# Walking through a nanobody's interface with a bacterial protein

The starting design was a 118-residue nanobody that sat against a mostly helical surface of its target, a glutathione S-transferase C-terminal domain-containing protein from Gammaproteobacteria. All structures and outcomes here were computed, not measured, and real binding may differ.

Target sequence: MNILTPWAKASCSPPGERRWACLTRQALGDGMLDAAMLARYEGLVRHPKLQSEAWYKAQLEKIHAALDEIERQADILEALPLEIGTLTLGCALGYLDFRFPELDWRRDHPQAERWFAKFDHQPAMAATRPHV

Starting nanobody: QVQLVESGGGLVRPGGSLRLSCAASGSIFGMLNLGWYRQAPGKQRELVARISVLERTNYADSVKGRFTISRDNAKNAVYLQMNSLKPEDTAVYYCNAELPGYPGVEYWGQGTQVTVSS

Backbone model:
């Protein structure tokens, strides 16, 4: 399989100040995904007598904080190319649609919604990704 | 398993107020999103108000400023304060609960009738 080059190019970080911002966006998306996974484990995997409402709430708070930050920078995201930072954020929002549809994350985040709609409508970007 | 029981419905004049209560059973109440829905005769059930685990609220446009949802996790209860009631608010009101992160894990009460009439 020799069509992985587009993924490698998409994962590249820009140099200098732009590289820091890109890696920070990657960390934001990864942190949101981690919080979502931890909330799900607490909800159904942990024995009911051992469940922690405070721990569960803390994970949900992290998701909301990440959504608020994505909303704050959405205009910037619209100008950015596909790279590890924007890809990670888009995947994290898509995961919320899959596992947390009741969150209705778009209601309070209309700018993030506008950006994600362009991301989600990119069949050409999905078609340029390697398929293994 | 969560069971939900509504109370506080009744007959009230236009402009009046009612407070609906929903008592929940079970140990996971603090992990649930809670809401009130209503269904008028011949209409589809519609969202009235929602309060998340984090106490973030959402209201239907038709009730904003008149209705207030709240929750009391110590009492396993969710409330709907309904002020400035209109005949259009006449419906059966249902309590709803859902577990964030698990689509389809959802609980409903049997409903309580609210009638706004002269």
């Amino acid at each position: 399989m020799n069509i992985l080059t587009p993924w490698a190019k998409a994962s590249c970080s820009p140099p200098g100040e732009r590289r820091w911002a890109c890696l920070t966006r990657q960390a934001l998306g990864d942190g949101m995904l981690d919080a979502a996974m931890l909330a799900r484990y607490e909800g159904l995997v942990r024995h009911p007598k051992l469940q922690s409402e405070a721990w569960y709430k803390a994970q949900l708070e992290k998701i909301h904080a990440a959504l608020d930050e994505i909303e704050r920078q959405a205009d910037i995201l619209e100008a950015l190319p596909l790279e590890i930072g924007t890809l990670t954020l888009g995947c994290a929002l898509g995961y919320l649609d899959f596992r947390f549809p009741e969150l209705d994350w778009r209601r309070d985040h209309p700018q993030a919604e506008r950006w994600f709609a362009k991301f989600d409508h990119q069949p050409a970007m999905a078609a340029t990704r390697p398929h293994v | 398993q969560v069971q939900l029981v509504e109370s506080g419905g009744g007959l009230v004049r236009p402009g009046g107020s009612l407070r609906l209560s929903c008592a929940a059973s079970g140990s996971i109440f603090g992990m649930l999103n809670l809401g009130w829905y209503r269904q008028a005769p011949g209409k589809q059930r519609e969202l009235v108000a929602r309060i998340s685990v984090l106490e973030r609220t959402n209201y239907a446009d038709s009730v904003k400023g008149r209705f207030t949802i709240s929750r009391d996790n110590a009492k396993n209860a969710v409330y709907l304060q309904m002020n400035s009631l209109k005949p259009e608010d006449t419906a059966v009101y249902y309590c709803n609960a859902e577990l964030p992160g698990y689509p389809g894990v959802e609980y409903w009460g049997q409903g309580t009738q609210v009638t706004v009439s002269s």

Numbering is sequential along each chain, not by an antibody scheme, and swaps are always in the binder.

All three binding loops took part. In CDR1, Met31 rested against target Gln51, Glu53 and Tyr56. In CDR2, Val53 and Leu54 covered target Lys57 and Leu60. In CDR3, the backbone of Pro100 hydrogen-bonded to target Tyr56, and that of Gly101 to target Arg40 and Glu102.

## 1. Gly30Arg/Asn58Trp

Put simply, Gly30Arg/Asn58Trp was predicted to make the binder stick less tightly than the start. Gly30 had grazed target Glu53, and Asn58 had rested on target Arg107. Both side chains grew considerably, perhaps crowding the interface, but the variant could not be placed reliably. The start remained the current lead.

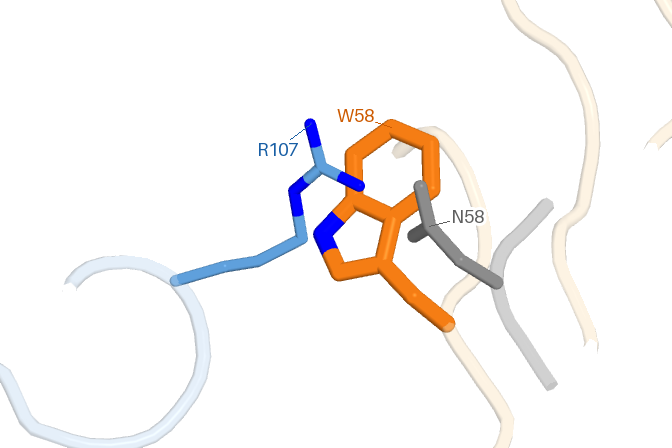
Asn58Trp is shown beside target Arg107, with the old side chain gray, the new one orange and the target blue. Here and below, any dashes link polar atoms that lie close in one sampled model; the discussion ignores those that don't recur across predictions.

## 2. Arg50Val/Pro100Thr

Predicted binding after Arg50Val/Pro100Thr was far weaker, and both swaps were dropped. Arg50 had brushed target Asp104, while Pro100 had lain against target Tyr56. No dependable binding arrangement emerged. Proline restrains the backbone, so its loss may have loosened CDR3, though either swap could have been responsible.

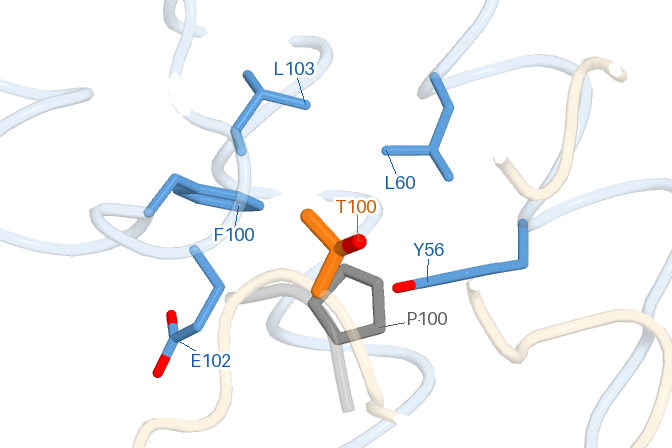
Pro100Thr is shown near target Tyr56, Leu60 and Phe100.

## 3. Glu98Tyr

There was reason to expect that Glu98Tyr left binding about the same, and it was not kept. Tyrosine stayed against target Glu102 and added a hydrogen bond to its backbone, while binder Leu99 reached target Tyr56. Removing one of two neighboring negative charges looked helpful, so the contacts did not explain the tie.

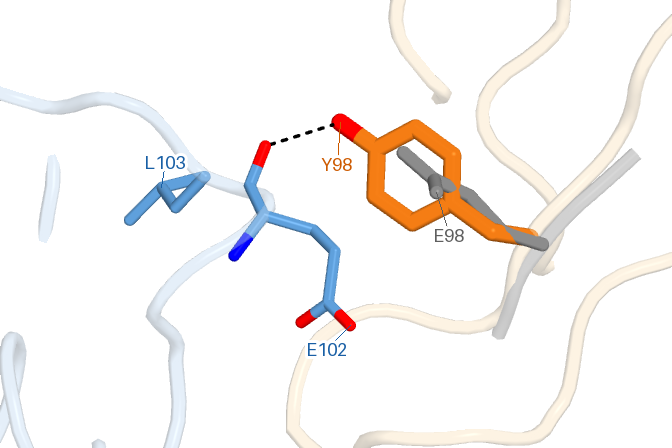
Glu98Tyr is shown beside target Glu102 and Leu103.

## 4. Val53Asp/Leu54Tyr

With Val53Asp/Leu54Tyr, computed affinity fell far below that of the current lead, which stood. Both original side chains had covered target Lys57 and Leu60. The variant's placement was uncertain, but a charge and a bulky ring plausibly suited this nonpolar contact poorly.

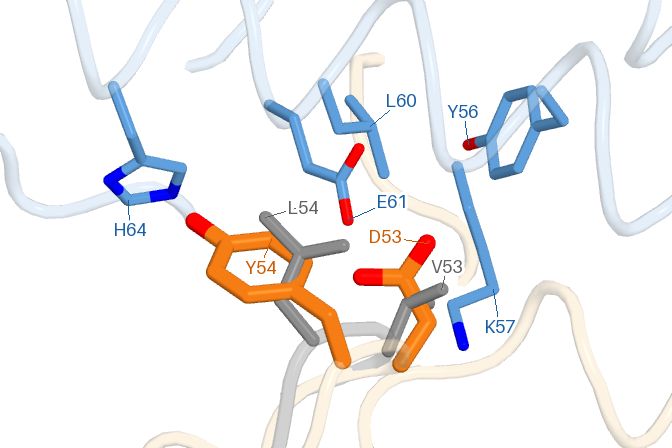
Val53Asp/Leu54Tyr is laid onto the earlier design's pose, near target Lys57, Leu60 and Glu61.

## 5. Tyr102Asn

Tyr102Asn was predicted to make the binder stick more tightly, and this design became the current lead. Tyrosine had touched target Arg40, Gly43 and Leu44 and hydrogen-bonded to that arginine's backbone. Asparagine kept only the leucine contact. However, binder Arg50 gained a hydrogen bond to the backbone of target Glu102, and binder Leu99 met target Gly43. The smaller residue may have let the loops settle better.

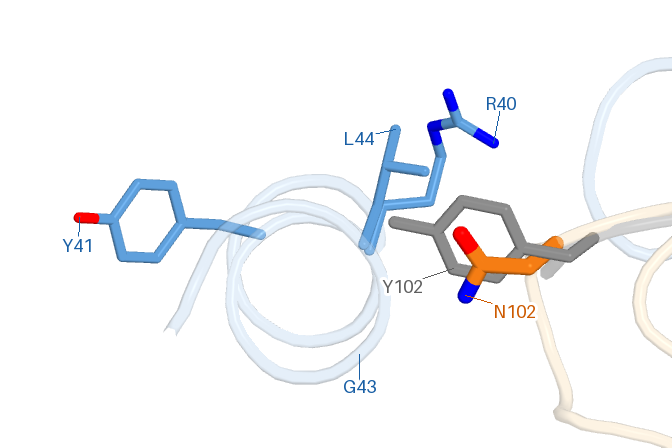
Tyr102Asn is shown with target Arg40, Gly43 and Leu44.

## 6. Ile28Leu/Asn102Pro

Modelled binding after Ile28Leu/Asn102Pro was far weaker, and the pair was discarded. Leu28 still skimmed target Gln51 and Pro102 still met target Leu44, but binder Pro103 lost contact with target Arg99. The new proline, rigid and lacking a backbone NH, may have distorted the loop.

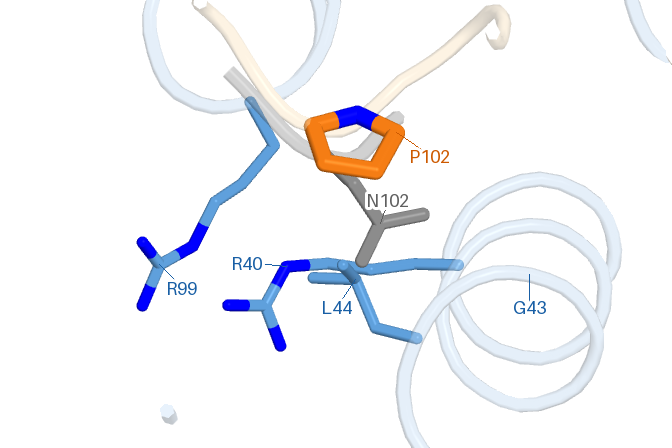
Asn102Pro is shown near target Arg40, Leu44 and Arg99.

## 7. Gly101Thr/Pro103Glu

Gly101Thr/Pro103Glu was expected to weaken binding, so the current lead stayed. Glu103 formed salt bridges with target Arg40 and Arg99, and Thr101 lay against both. Yet glycine's backbone hydrogen bonds to target Arg40 and Glu102 vanished, as did the bond from binder Pro100 to target Tyr56. New contacts here and elsewhere apparently could not replace that backbone fit.

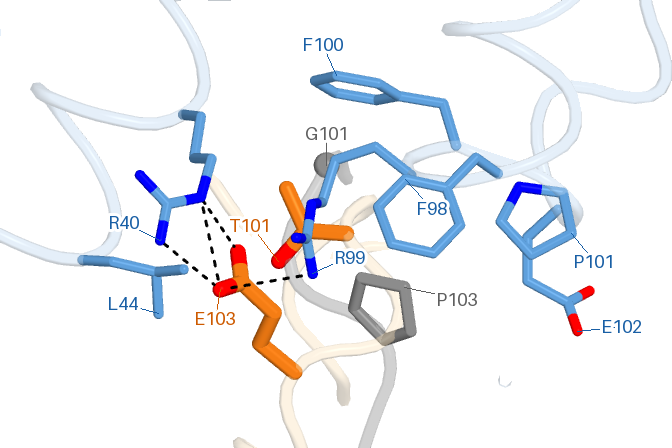
Gly101Thr/Pro103Glu is shown with target Arg40, Arg99 and Glu102.

## 8. Leu54Phe/Arg56Asn

With Leu54Phe/Arg56Asn, predicted affinity dropped sharply, and neither swap was kept. Leu54 had stretched along the target helix from Lys57 to His64, and binder Arg56 had leaned on that histidine. A wider ring or a shorter polar side chain might fit poorly here, but no trustworthy pose was available to check.

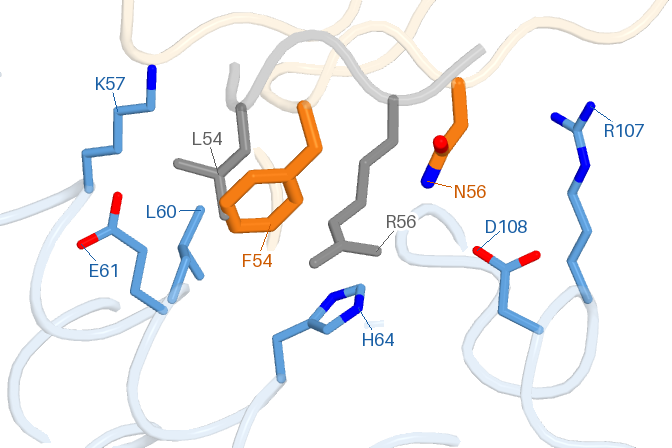
Leu54Phe/Arg56Asn is shown near target Leu60, Glu61 and His64.

## 9. Gly30Arg/Asn58Arg

Gly30Arg/Asn58Arg tightened the predicted grip, and both swaps joined the current lead. Arg30 turned a glancing contact with target Glu53 into a salt bridge. Arg58 stayed against target Arg107, despite their like charges, and bridged to target Asp104. Elsewhere, binder Asn102 gained a hydrogen bond to target Arg40. Pairing with the acidic residues probably helped, though neither swap was tested alone. In hindsight, tryptophan was the likelier problem in design 1.

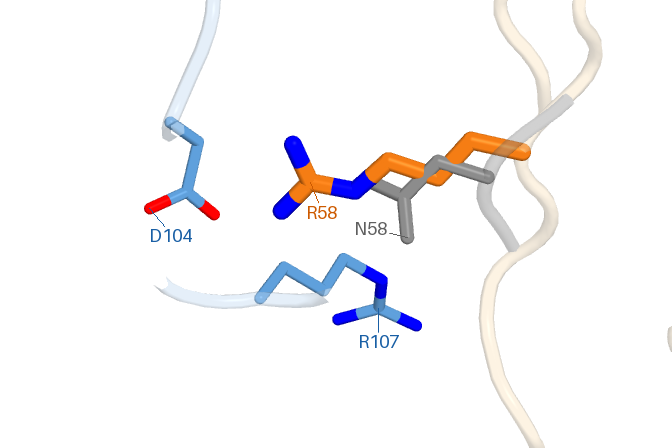
Asn58Arg is shown beside target Asp104 and Arg107.

## 10. Leu54Ser/Gly101Ser

Computed binding after Leu54Ser/Gly101Ser was far weaker, and the design was set aside. It had no reliable placement. Ser54 offered little to replace leucine's nonpolar surface against target Lys57 and Leu60, while Ser101 may have disturbed the backbone bonds to target Arg40 and Glu102.

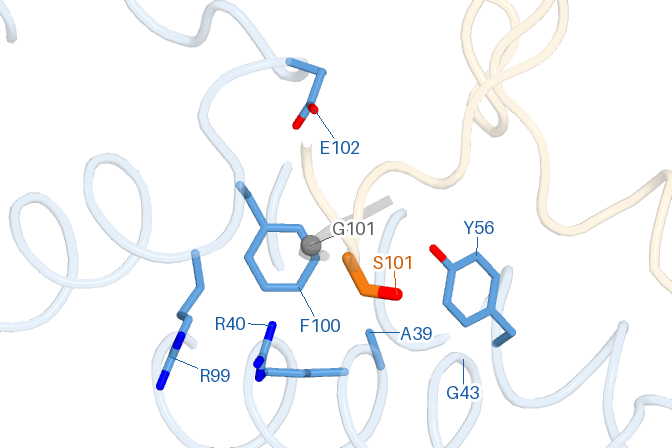
Gly101Ser is shown with target Arg40, Tyr56 and Glu102.

## 11. Ser27Thr/Pro103Gly

There was reason to expect stronger binding from Ser27Thr/Pro103Gly, which became the current lead. Position 27 only brushed target Pro48, before and after. Pro103 had rested on target Arg99 and Pro101; now the backbones of binder Gly103 and Asn102 hydrogen-bonded to that arginine's backbone, although the asparagine lost its bond to target Arg40. Glycine's flexibility and free NH probably allowed this pairing.

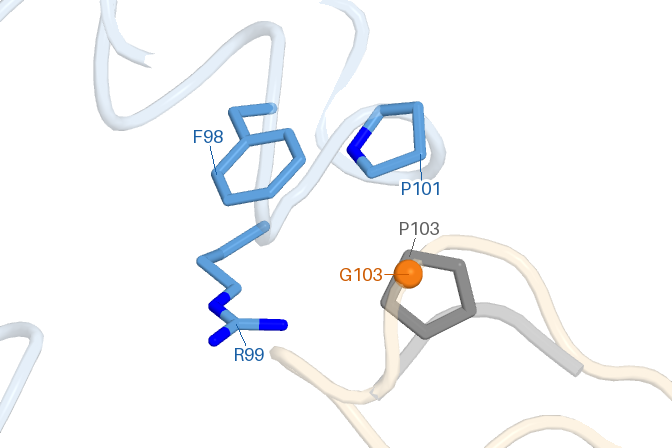
Pro103Gly is shown beside target Phe98, Arg99 and Pro101.

## 12. Thr27Ser/Ile28Leu

With Thr27Ser/Ile28Leu, modelled affinity roughly matched that of the current lead, which was retained. Ser27 added a faint contact with target Gln51, and Leu28 with target Gly43. Restoring serine at no apparent cost suggested that Gly103 had driven the previous gain.

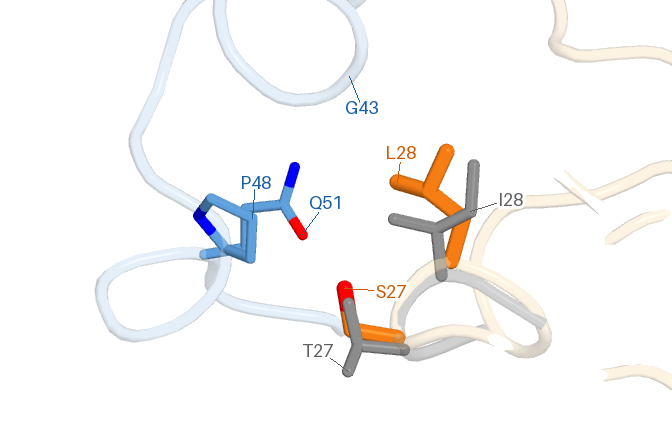
Thr27Ser/Ile28Leu is shown near target Gly43, Pro48 and Gln51.

## 13. Ile28Leu/Glu106Asp

Put simply, Ile28Leu/Glu106Asp was predicted to leave the binder sticking much as before, and it was not adopted. Leu28 stayed at the rim near target Gln51, and neither acid at binder position 106 made lasting contact.

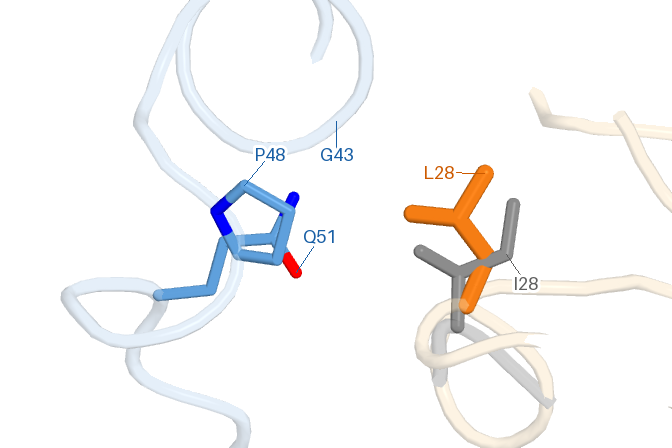
Ile28Leu is shown with target Gly43, Pro48 and Gln51.

## 14. Ile28Leu

Predicted binding after Ile28Leu alone was about the same, so isoleucine stayed. Both isomers only skimmed target Gln51, with leucine also grazing target Gly43. This pointed to Asn102Pro as the trouble in design 6, although that design had a different background.

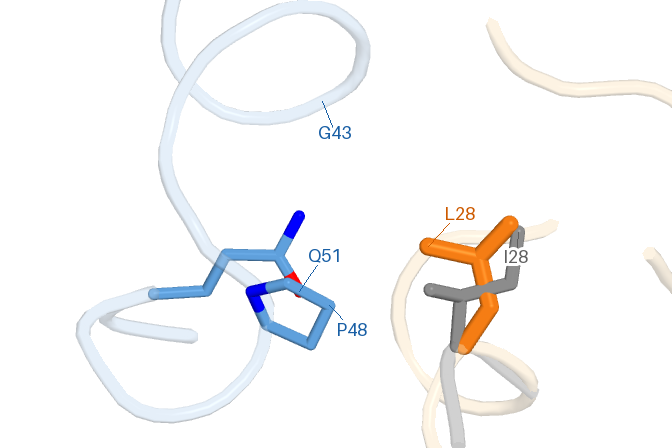
Ile28Leu is shown beside target Gly43, Pro48 and Gln51.

## 15. Arg30His/Met31Tyr

Arg30His/Met31Tyr was expected to weaken binding and was dropped. His30 exchanged the salt bridge with target Glu53 for a hydrogen bond. Tyr31 kept methionine's contacts and added others, including hydrogen bonds to target Glu42 and the backbone of target Ser52. The lost charge pairing or the extra bulk may have outweighed those gains.

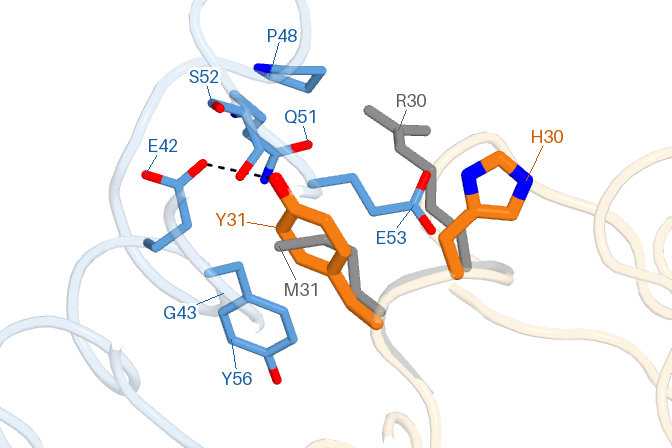
Arg30His/Met31Tyr is shown with target Glu42, Ser52, Glu53 and Tyr56.

## The final design

Design 11 was the best overall, with predicted binding far stronger than the start's. It carried Ser27Thr/Gly30Arg/Asn58Arg/Tyr102Asn/Pro103Gly, and its interface was modelled with confidence.

Final nanobody: QVQLVESGGGLVRPGGSLRLSCAASGTIFRMLNLGWYRQAPGKQRELVARISVLERTRYADSVKGRFTISRDNAKNAVYLQMNSLKPEDTAVYYCNAELPGNGGVEYWGQGTQVTVSS

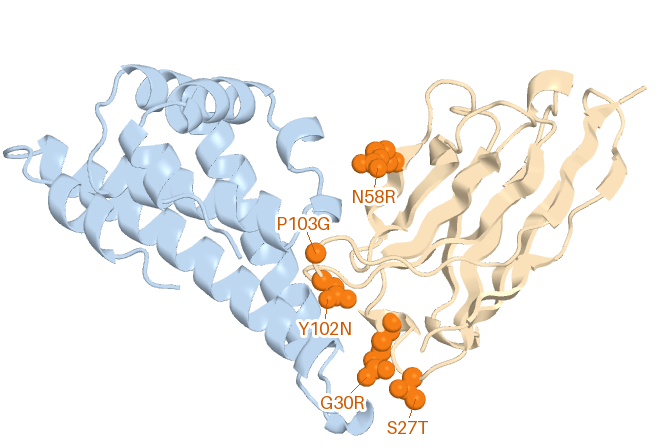
The final complex is shown with the target pale blue, the binder pale orange and the side chains that differ from the start as orange spheres.

## What this target wants

The predictions favored a CDR3 that bound largely through its backbone: Gly101 against target Arg40 and Glu102, and small, polar Asn102 and flexible Gly103 along target Arg99. They retained nonpolar Met31 and Pro100 on target Tyr56, and aliphatic Val53 and Leu54 over target Lys57 and Leu60. Around these, they favored arginines at binder positions 30 and 58, facing target Glu53 and Asp104, while binder Arg56 paired with target Glu61. Binder positions 27, 28 and 106 tolerated conservative swaps.

The predictions argued against adding a side chain at binder position 101, putting proline at 102 or tryptophan at 58, or replacing Val53, Leu54 or Pro100. Each of those warnings came from paired swaps, so individual blame remained an inference.